Biochemist: What surface of the target does this minibinder cover?

Structural biologist: The target is a VanW family protein from Gordonibacter urolithinfaciens. A binder strand pairs with an exposed target strand, while two binder helices lie against nearby loops. All structures and binding changes here are computed, not measured.

Biochemist: The target sequence is MAPAGGTWSFNGTSGECNAERGFLGAGAIIDGEYDDAVGGGICQVATTVFNAVYDAGYPVPTRHNHSLYIASYPAGRDAAVSWGELDLVWKNDGASDVLMRTSYTDTSVTVTLYGVDPGYHVSTDVGEWTEGEKHKTKTERDDSMAPGTSYVKTAGTDGRKITVIRTVTSSDGSILHEDPFYSTYDPITEVVVAGPETQEKTDGAAAGDDAAKKQNEER

The starting binder is EKWGMSGEYTMENGIITVTMRYRFDPSLSPEESADAILADQPGFKDLSDEEKAAERQQQVAILKIIQAQ

A model of the two together, with the target as the first chain:
């Protein structure tokens, strides 16, 4: 229930999702095994709540994107939550209470809002992707691999940004509010696994000479 | 039905109902999931082969991170 004029907080409603508190009540069951960077079951619920409230036209004073762009969520319309750090907050600025129900199956999360029609009309401007932070490359050594060999364990990807602007108008066409939702998605570091370096390899321009010298010294 | 997020807005007797549904399939591999997700995105089919491969590579990497949790 979101009372008329009231503010609704995801963390305030769900509480801390950990072993001491267990999972959320009806319709908000959270696995809790995901890290905050990519979200988990709780962030599937939070993203679904955000999109329901978005389409209903209510103000959303607090929303945070996930660290990584999860393409199964609408671009720039995901919502990440974590206890004590990230929250999703929306306001019922209408004249009547709003009921929210959540449910899930093995393959779906459903959020339904019920309320007296507030007369809101929602339009959306999805901006273009823009460049974010460039990804980095990390090399991990594996002594069991042949020297001079390598493979890519994790493909690196650059970060990217998108802005989604929602405009909410009344039945008479006047603008009630215009809401930019900024999203910055982080890069994924490339991880290359490589075998040990050889002395010939580490001696660059001199590697051939050092190898020849070593062979001659054995003589 | 549509992979990912979809919504329905209805009105009956002055009452609005906004239903938002997120669909996923936990039985798919990261590669299968990425392919299903991207095939359903507007504009994906119009990308160059290089752009399609880059999008797929990114989603496979993210889904593998999620699956490793």
């Amino acid at each position: 229930m979101a009372p008329a004029g009231g503010t609704w907080s995801f963390n305030g409603t769900s509480g801390e999702c950990n072993a001491e508190r267990g999972f959320l009540g009806a319709g908000a069951i959270i696995d809790g095994e995901y890290d905050d960077a990519v979200g988990g079951g709780i962030c599937q619920v939070a993203t679904t709540v955000f999109n329901a409230v978005y389409d209903a036209g209510y103000p959303v004073p607090t929303r945070h994107n996930h660290s990584l762009y999860i393409a199964s969520y609408p671009a720039g319309r995901d919502a990440a939550v974590s206890w004590g750090e990230l929250d999703l907050v929306w306001k019922n600025d209408g004249a009547s209470d709003v009921l929210m129900r959540t449910s899930y199956t093995d393959t779906s999360v459903t959020v339904t809002l019920y309320g007296v029609d507030p007369g809101y009309h929602v339009s959306t401007d999805v901006g273009e992707w823009t460049e974010g932070e460039k990804h980095k490359t990390k090399t991990e050594r594996d002594d069991s691999m042949a020297p001079g060999t390598s493979y890519v364990k994790t493909a690196g990807t650059d970060g990217r940004k998108i802005t989604v602007i929602r405009t909410v108008t009344s039945s008479d066409g006047s603008i009630l509010h215009e809401d930019p939702f900024y999203s910055t998605y982080d890069p994924i570091t490339e991880v290359v696994v490589a075998g040990p370096e050889t002395q010939e390899k580490t001696d660059g321009a001199a590697a051939g000479d050092d190898a020849a010298k070593k062979q001659n010294e054995e003589r | 039905e549509k992979w990912g997020m979809s919504g329905e807005y209805t009105m009956e007797n002055g009452i609005i109902t906004v239903t938002m549904r997120y669909r996923f399939d936990p039985s798919l591999s990261p590669e299968e999931s990425a392919d299903a997700i991207l095939a359903d995105q507007p504009g994906f089919k119009d990308l160059s082969d290089e752009e399609k491969a880059a999008e797929r590579q990114q989603q496979v990497a993210i889904l593998k991170i999620i699956q490793a949790q």

I'll use "position" for the binder, and names like D117 for target residues. Take G to A at position 14, F to Q at 24 and Q to S at 57. The glycine bonds to D117's backbone, the phenylalanine rests on D106 through S108, and the glutamine on A155. How does the bound state respond?

Structural biologist: It is predicted to be destabilised. The binder shifts, the alanine meets Y114, and the backbone bonds at positions 14 and 24 disappear, probably loosening both ends of the strand. The start remains the working design.

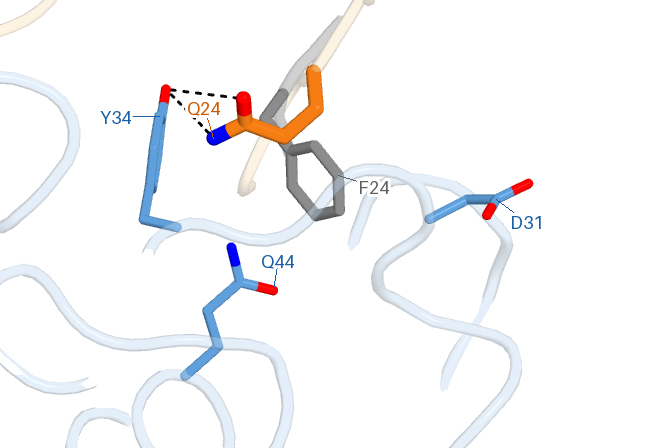
F to Q at position 24 near target D31, Y34 and Q44, with the old binder overlaid on the new pose (old side chain gray, new orange, target blue). Dashes in these pictures mark polar contacts in a single prediction; the description keeps to bonds found in a majority of the models.

Biochemist: Try G to S at position 14, M to V at 20, R to A at 21 and Y to M at 22. The methionine covers T48, N51, A52 and D55; the arginine hydrogen-bonds to T110, the tyrosine to S72. Are these tolerated?

Structural biologist: No, predicted affinity falls. Backbone pairing survives, but both side-chain hydrogen bonds go, which may explain it.

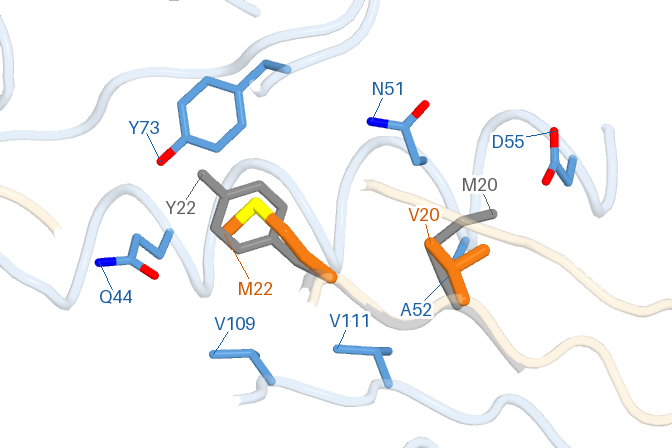
M to V at position 20 and Y to M at 22, with target N51, A52 and Y73.

Biochemist: Next, I to A at position 16, V to L at 18 and Q to D at 69. These touch D117 and P118, sit on A52 and A56, and graze D35, respectively. Tighter or looser?

Structural biologist: Neither; the modelled complex holds about as well. The leucine adds D55 while the alanine gives up P118, perhaps an even trade. The working design stays.

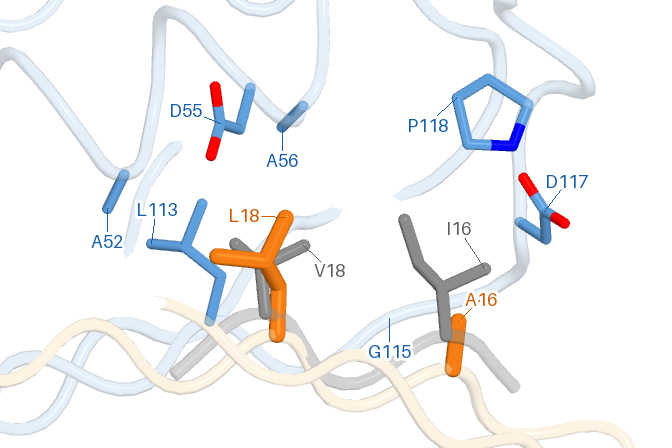
V to L at position 18 and I to A at 16, with target A52, A56 and D117.

Biochemist: What about I to Y at position 15, V to H at 18, Q to E at 59 and Q to N at 69? Position 15 lies on G115 and V116, and 59 hydrogen-bonds to the Y69 and A71 backbone.

Structural biologist: The predicted bound state is less stable. Histidine loses A52, and glutamate loses both hydrogen bonds, plausibly because it cannot donate to backbone carbonyls.

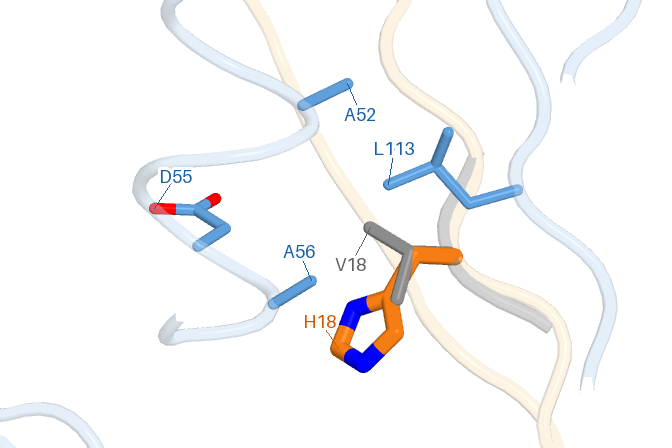
V to H at position 18, with target A52, D55 and A56.

Biochemist: Can it tolerate G to Q at position 4, G to F at 14, I to F at 66 and Q to R at 69? Position 4 grazes S72, and 66 rests on V38.

Structural biologist: No, expected affinity drops sharply. Arginine pairs with D35, but the binder shifts, the new ring at position 14 lands on T112 and Y114, and position 5 leaves T47, T48 and N51. That loop may need glycine's flexibility.

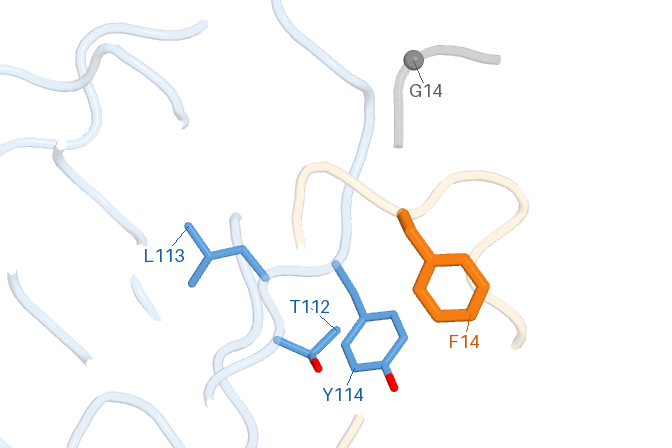
G to F at position 14 near target T112 and Y114, with the old binder overlaid on the new pose.

Biochemist: Consider M to F at position 20, Y to F at 22, A to E at 53 and I to L at 66. The tyrosine sits among Q44, S72 and Y73; the alanine has no stable partner. Does the complex tighten or loosen?

Structural biologist: It loosens greatly in the model. Position 22 loses its hydrogen bond to S72, and position 20 loses T48. The missing hydroxyl and a rigid ring against the target helix are both suspects.

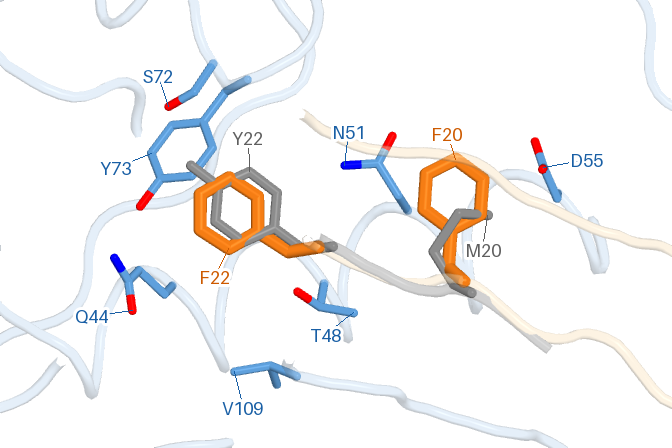
M to F at position 20 and Y to F at 22, with target T48, S72 and Y73.

Biochemist: Now Y to I at position 9, I to A at 37 and Q to M at 41. The tyrosine skims D55, the isoleucine meets A71 and S72, and the glutamine hydrogen-bonds to Y69 and A71. What happens to the bound state?

Structural biologist: It is predicted to be stabilised, and this mutant becomes the working design. Position 9 settles on D55, methionine on Y69, and positions 38 and 42 reach A71 and A75. The smaller alanine may let its helix sit closer, though no change is isolated.

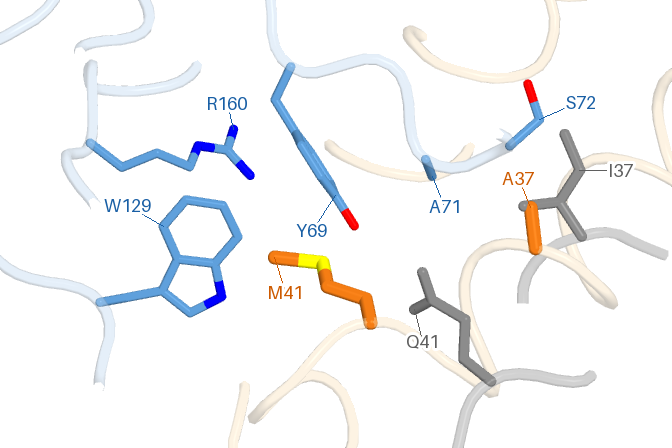
I to A at position 37 and Q to M at 41, with target Y69, A71 and S72.

Biochemist: Does that design tolerate I to V at position 16, F to L at 24, A to I at 36 and Q to H at 58? Positions 16 and 24 touch D117 and T107, 36 has no lasting contact, and 58 bonds to A155 and T157.

Structural biologist: Yes, and predicted affinity improves, so all four carry forward. The strand keeps its backbone bonds. Histidine retains the glutamine's hydrogen bonds and adds one to Y34, a plausible but unproven source of the gain.

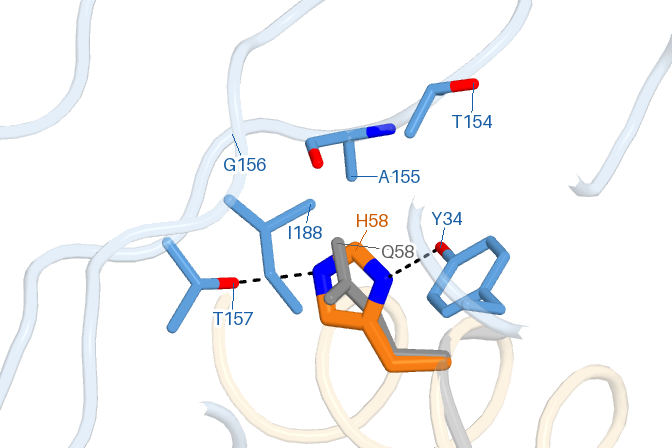
Q to H at position 58, with target Y34, A155 and T157.

Biochemist: Then V to L at position 16, M to A at 20 and I to L at 66, currently against D117, the helix around N51, and V38. Tighter or looser?

Structural biologist: Neither, in the model, so the working design stands. Alanine gives up T48 and D55 but keeps the backbone bond to V111, suggesting methionine's length is dispensable.

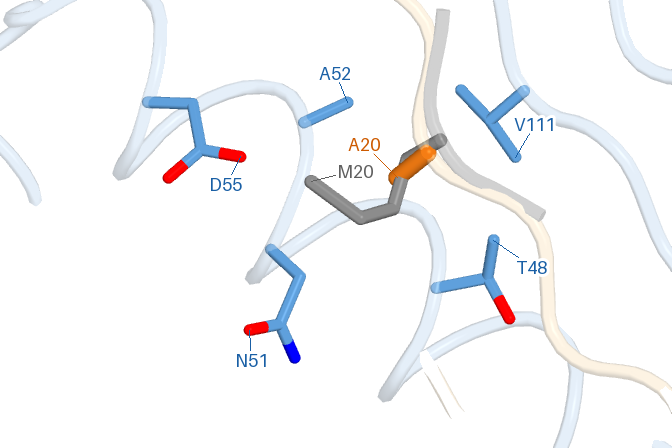
M to A at position 20, with target N51, A52 and V111.

Biochemist: How do M to Y at position 5, V to K at 18 and M to R at 20 affect the bound state? All three old residues lie on that target helix, between T47 and A56.

Structural biologist: It is strongly destabilised in the prediction. Arginine forms a salt bridge with D55, but lysine loses A52 and tyrosine loses N51. Burying charges near the target's alanines probably costs more than the bridge returns.

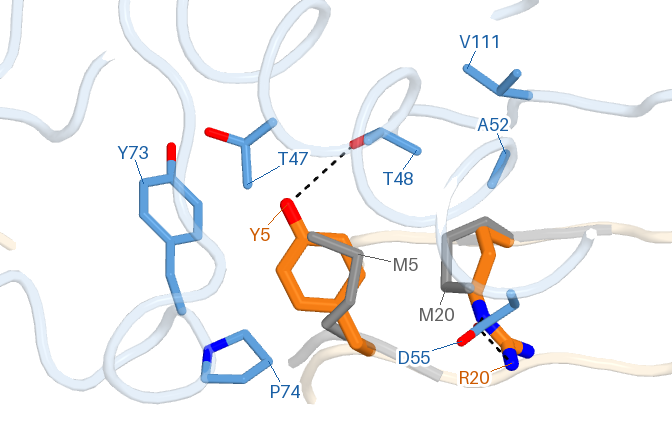
M to R at position 20 and M to Y at 5, with target T48, D55 and P74.

Biochemist: Are G to N at position 14, L to A at 38, E to Q at 55 and I to V at 65 tolerated? The leucine brushes A71, the glutamate pairs with R160, and the isoleucine covers Y34, D35 and V38.

Structural biologist: No, much predicted affinity is lost. The salt bridge goes, and valine leaves its patch, only grazing T13, S14 and C17. That lost packing may matter, but the glycine is gone too.

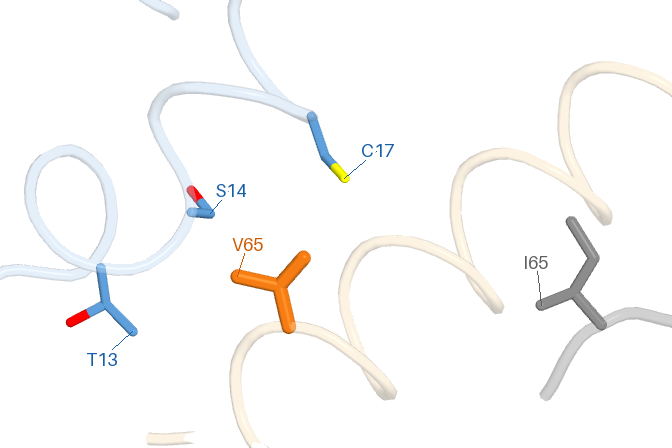
I to V at position 65 near target T13, S14 and C17, with the old binder overlaid on the new pose.

Biochemist: Take V to S at position 16, L to F at 38, P to W at 42 and Q to T at 69. The proline touches A75 and W129; the glutamine now hydrogen-bonds to G39 and Q44. Which way does the complex go?

Structural biologist: The modelled complex is far looser. Tryptophan moves to V126, and threonine, probably too short, makes neither bond.

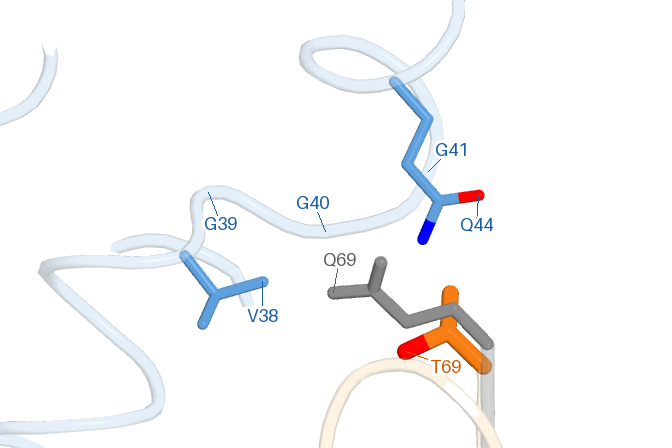
Q to T at position 69, with target G39, G40 and Q44.

Biochemist: What of G to S at position 4, I to V at 9 and E to K at 55? They skim S72, skim D55 and pair with R160, respectively.

Structural biologist: The computed bound state is much less stable. Valine loses D55, and lysine puts a positive charge beside R160, making repulsion a likely contributor.

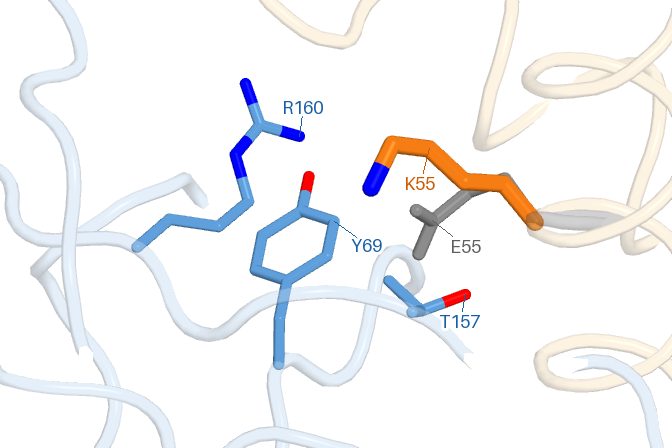
E to K at position 55, with target T157 and R160.

Biochemist: Is affinity kept with M to L at position 11, which touches D117, M to S at 20 by N51, and E to I at 55 by R160?

Structural biologist: Yes, predicted affinity is about unchanged, and the working design stays. Leucine keeps D117, and serine hydrogen-bonds to the N51 and A52 backbone. Isoleucine forms no salt bridge, so that pairing appears optional.

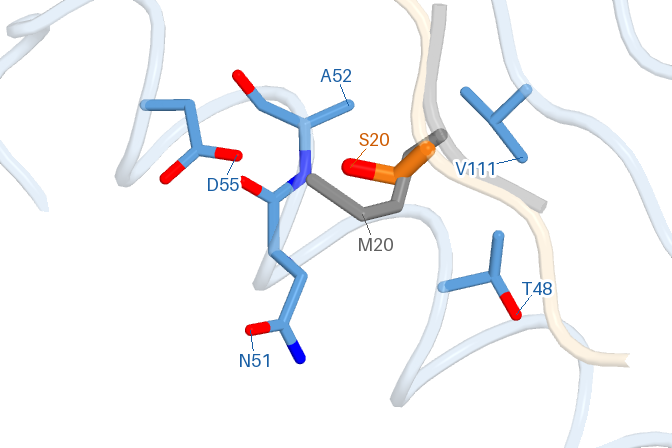
M to S at position 20, with target N51, A52 and V111.

Biochemist: Try I to F at position 15, P to K at 26 and E to D at 55, now on G115 and V116, T107, and R160. Tighter or looser?

Structural biologist: The model shows little difference, so nothing carries forward. Phenylalanine adds Y114 as position 17 loses it, lysine bonds to D106's backbone, and aspartate keeps the bridge. These sites seem accommodating.

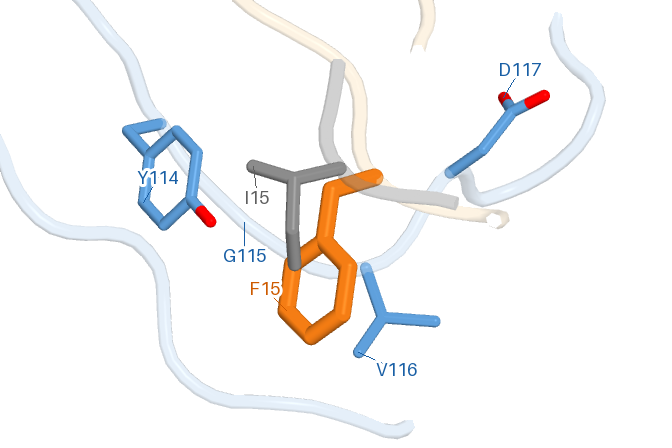
I to F at position 15, with target Y114, G115 and V116.

Biochemist: How does the bound state fare with P to K at position 26, L to K at 38 and I to P at 66? These touch T107, brush A71, and meet V38 and Q44.

Structural biologist: It is predicted to be greatly destabilised, with no reliable placement to read contacts from. Lysine at position 26 was tolerated before, so I suspect proline breaking its helix, or lysine at 38 disturbing the fold.

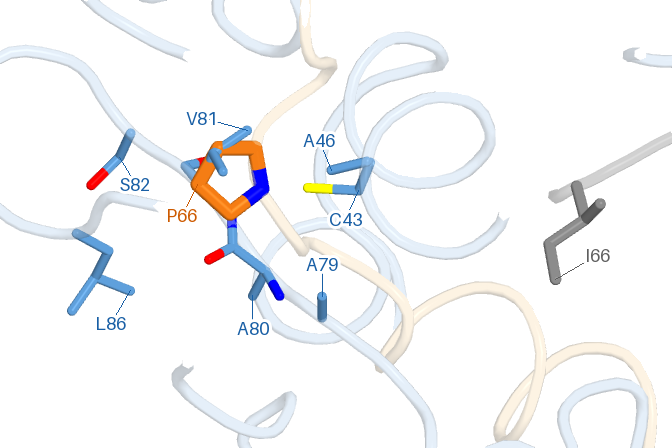
I to P at position 66, overlaid on the earlier pose near target C43, A46 and V81.

Biochemist: Which design comes out best?

Structural biologist: The working design from the eighth mutant, with a confident interface and far better predicted binding than the start: EKWGMSGEITMENGIVTVTMRYRLDPSLSPEESADIALADMPGFKDLSDEEKAAERQHQVAILKIIQAQ

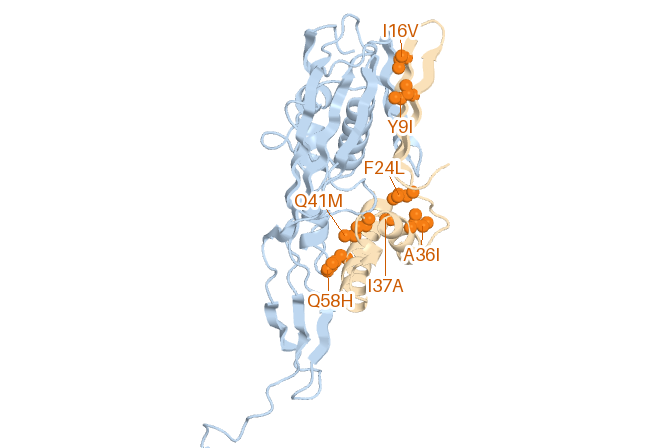
The final complex, target pale blue and binder pale orange, with side chains changed from the start as orange spheres.

Biochemist: So what does this target want?

Structural biologist: The predictions favor a strand spanning positions 14 to 24, backbone-paired from D117 to T107. They favor glycine at 14, aliphatic residues at 16 and 18, methionine or something small at 20, and tyrosine at 22 for S72. Methionine at 5 covers the neighbouring target helix.

Elsewhere they favor alanine at 37, leucine at 38, methionine at 41, histidine at 58 for Y34 and T157, glutamines at 59 and 69 for hydrogen bonding, and aliphatic side chains at 62, 65 and 66 against V38. They disfavor positive charge at 18, 20 or 55, a ring at 20, and proline at 66. Since every mutant combines changes, each preference is an inference.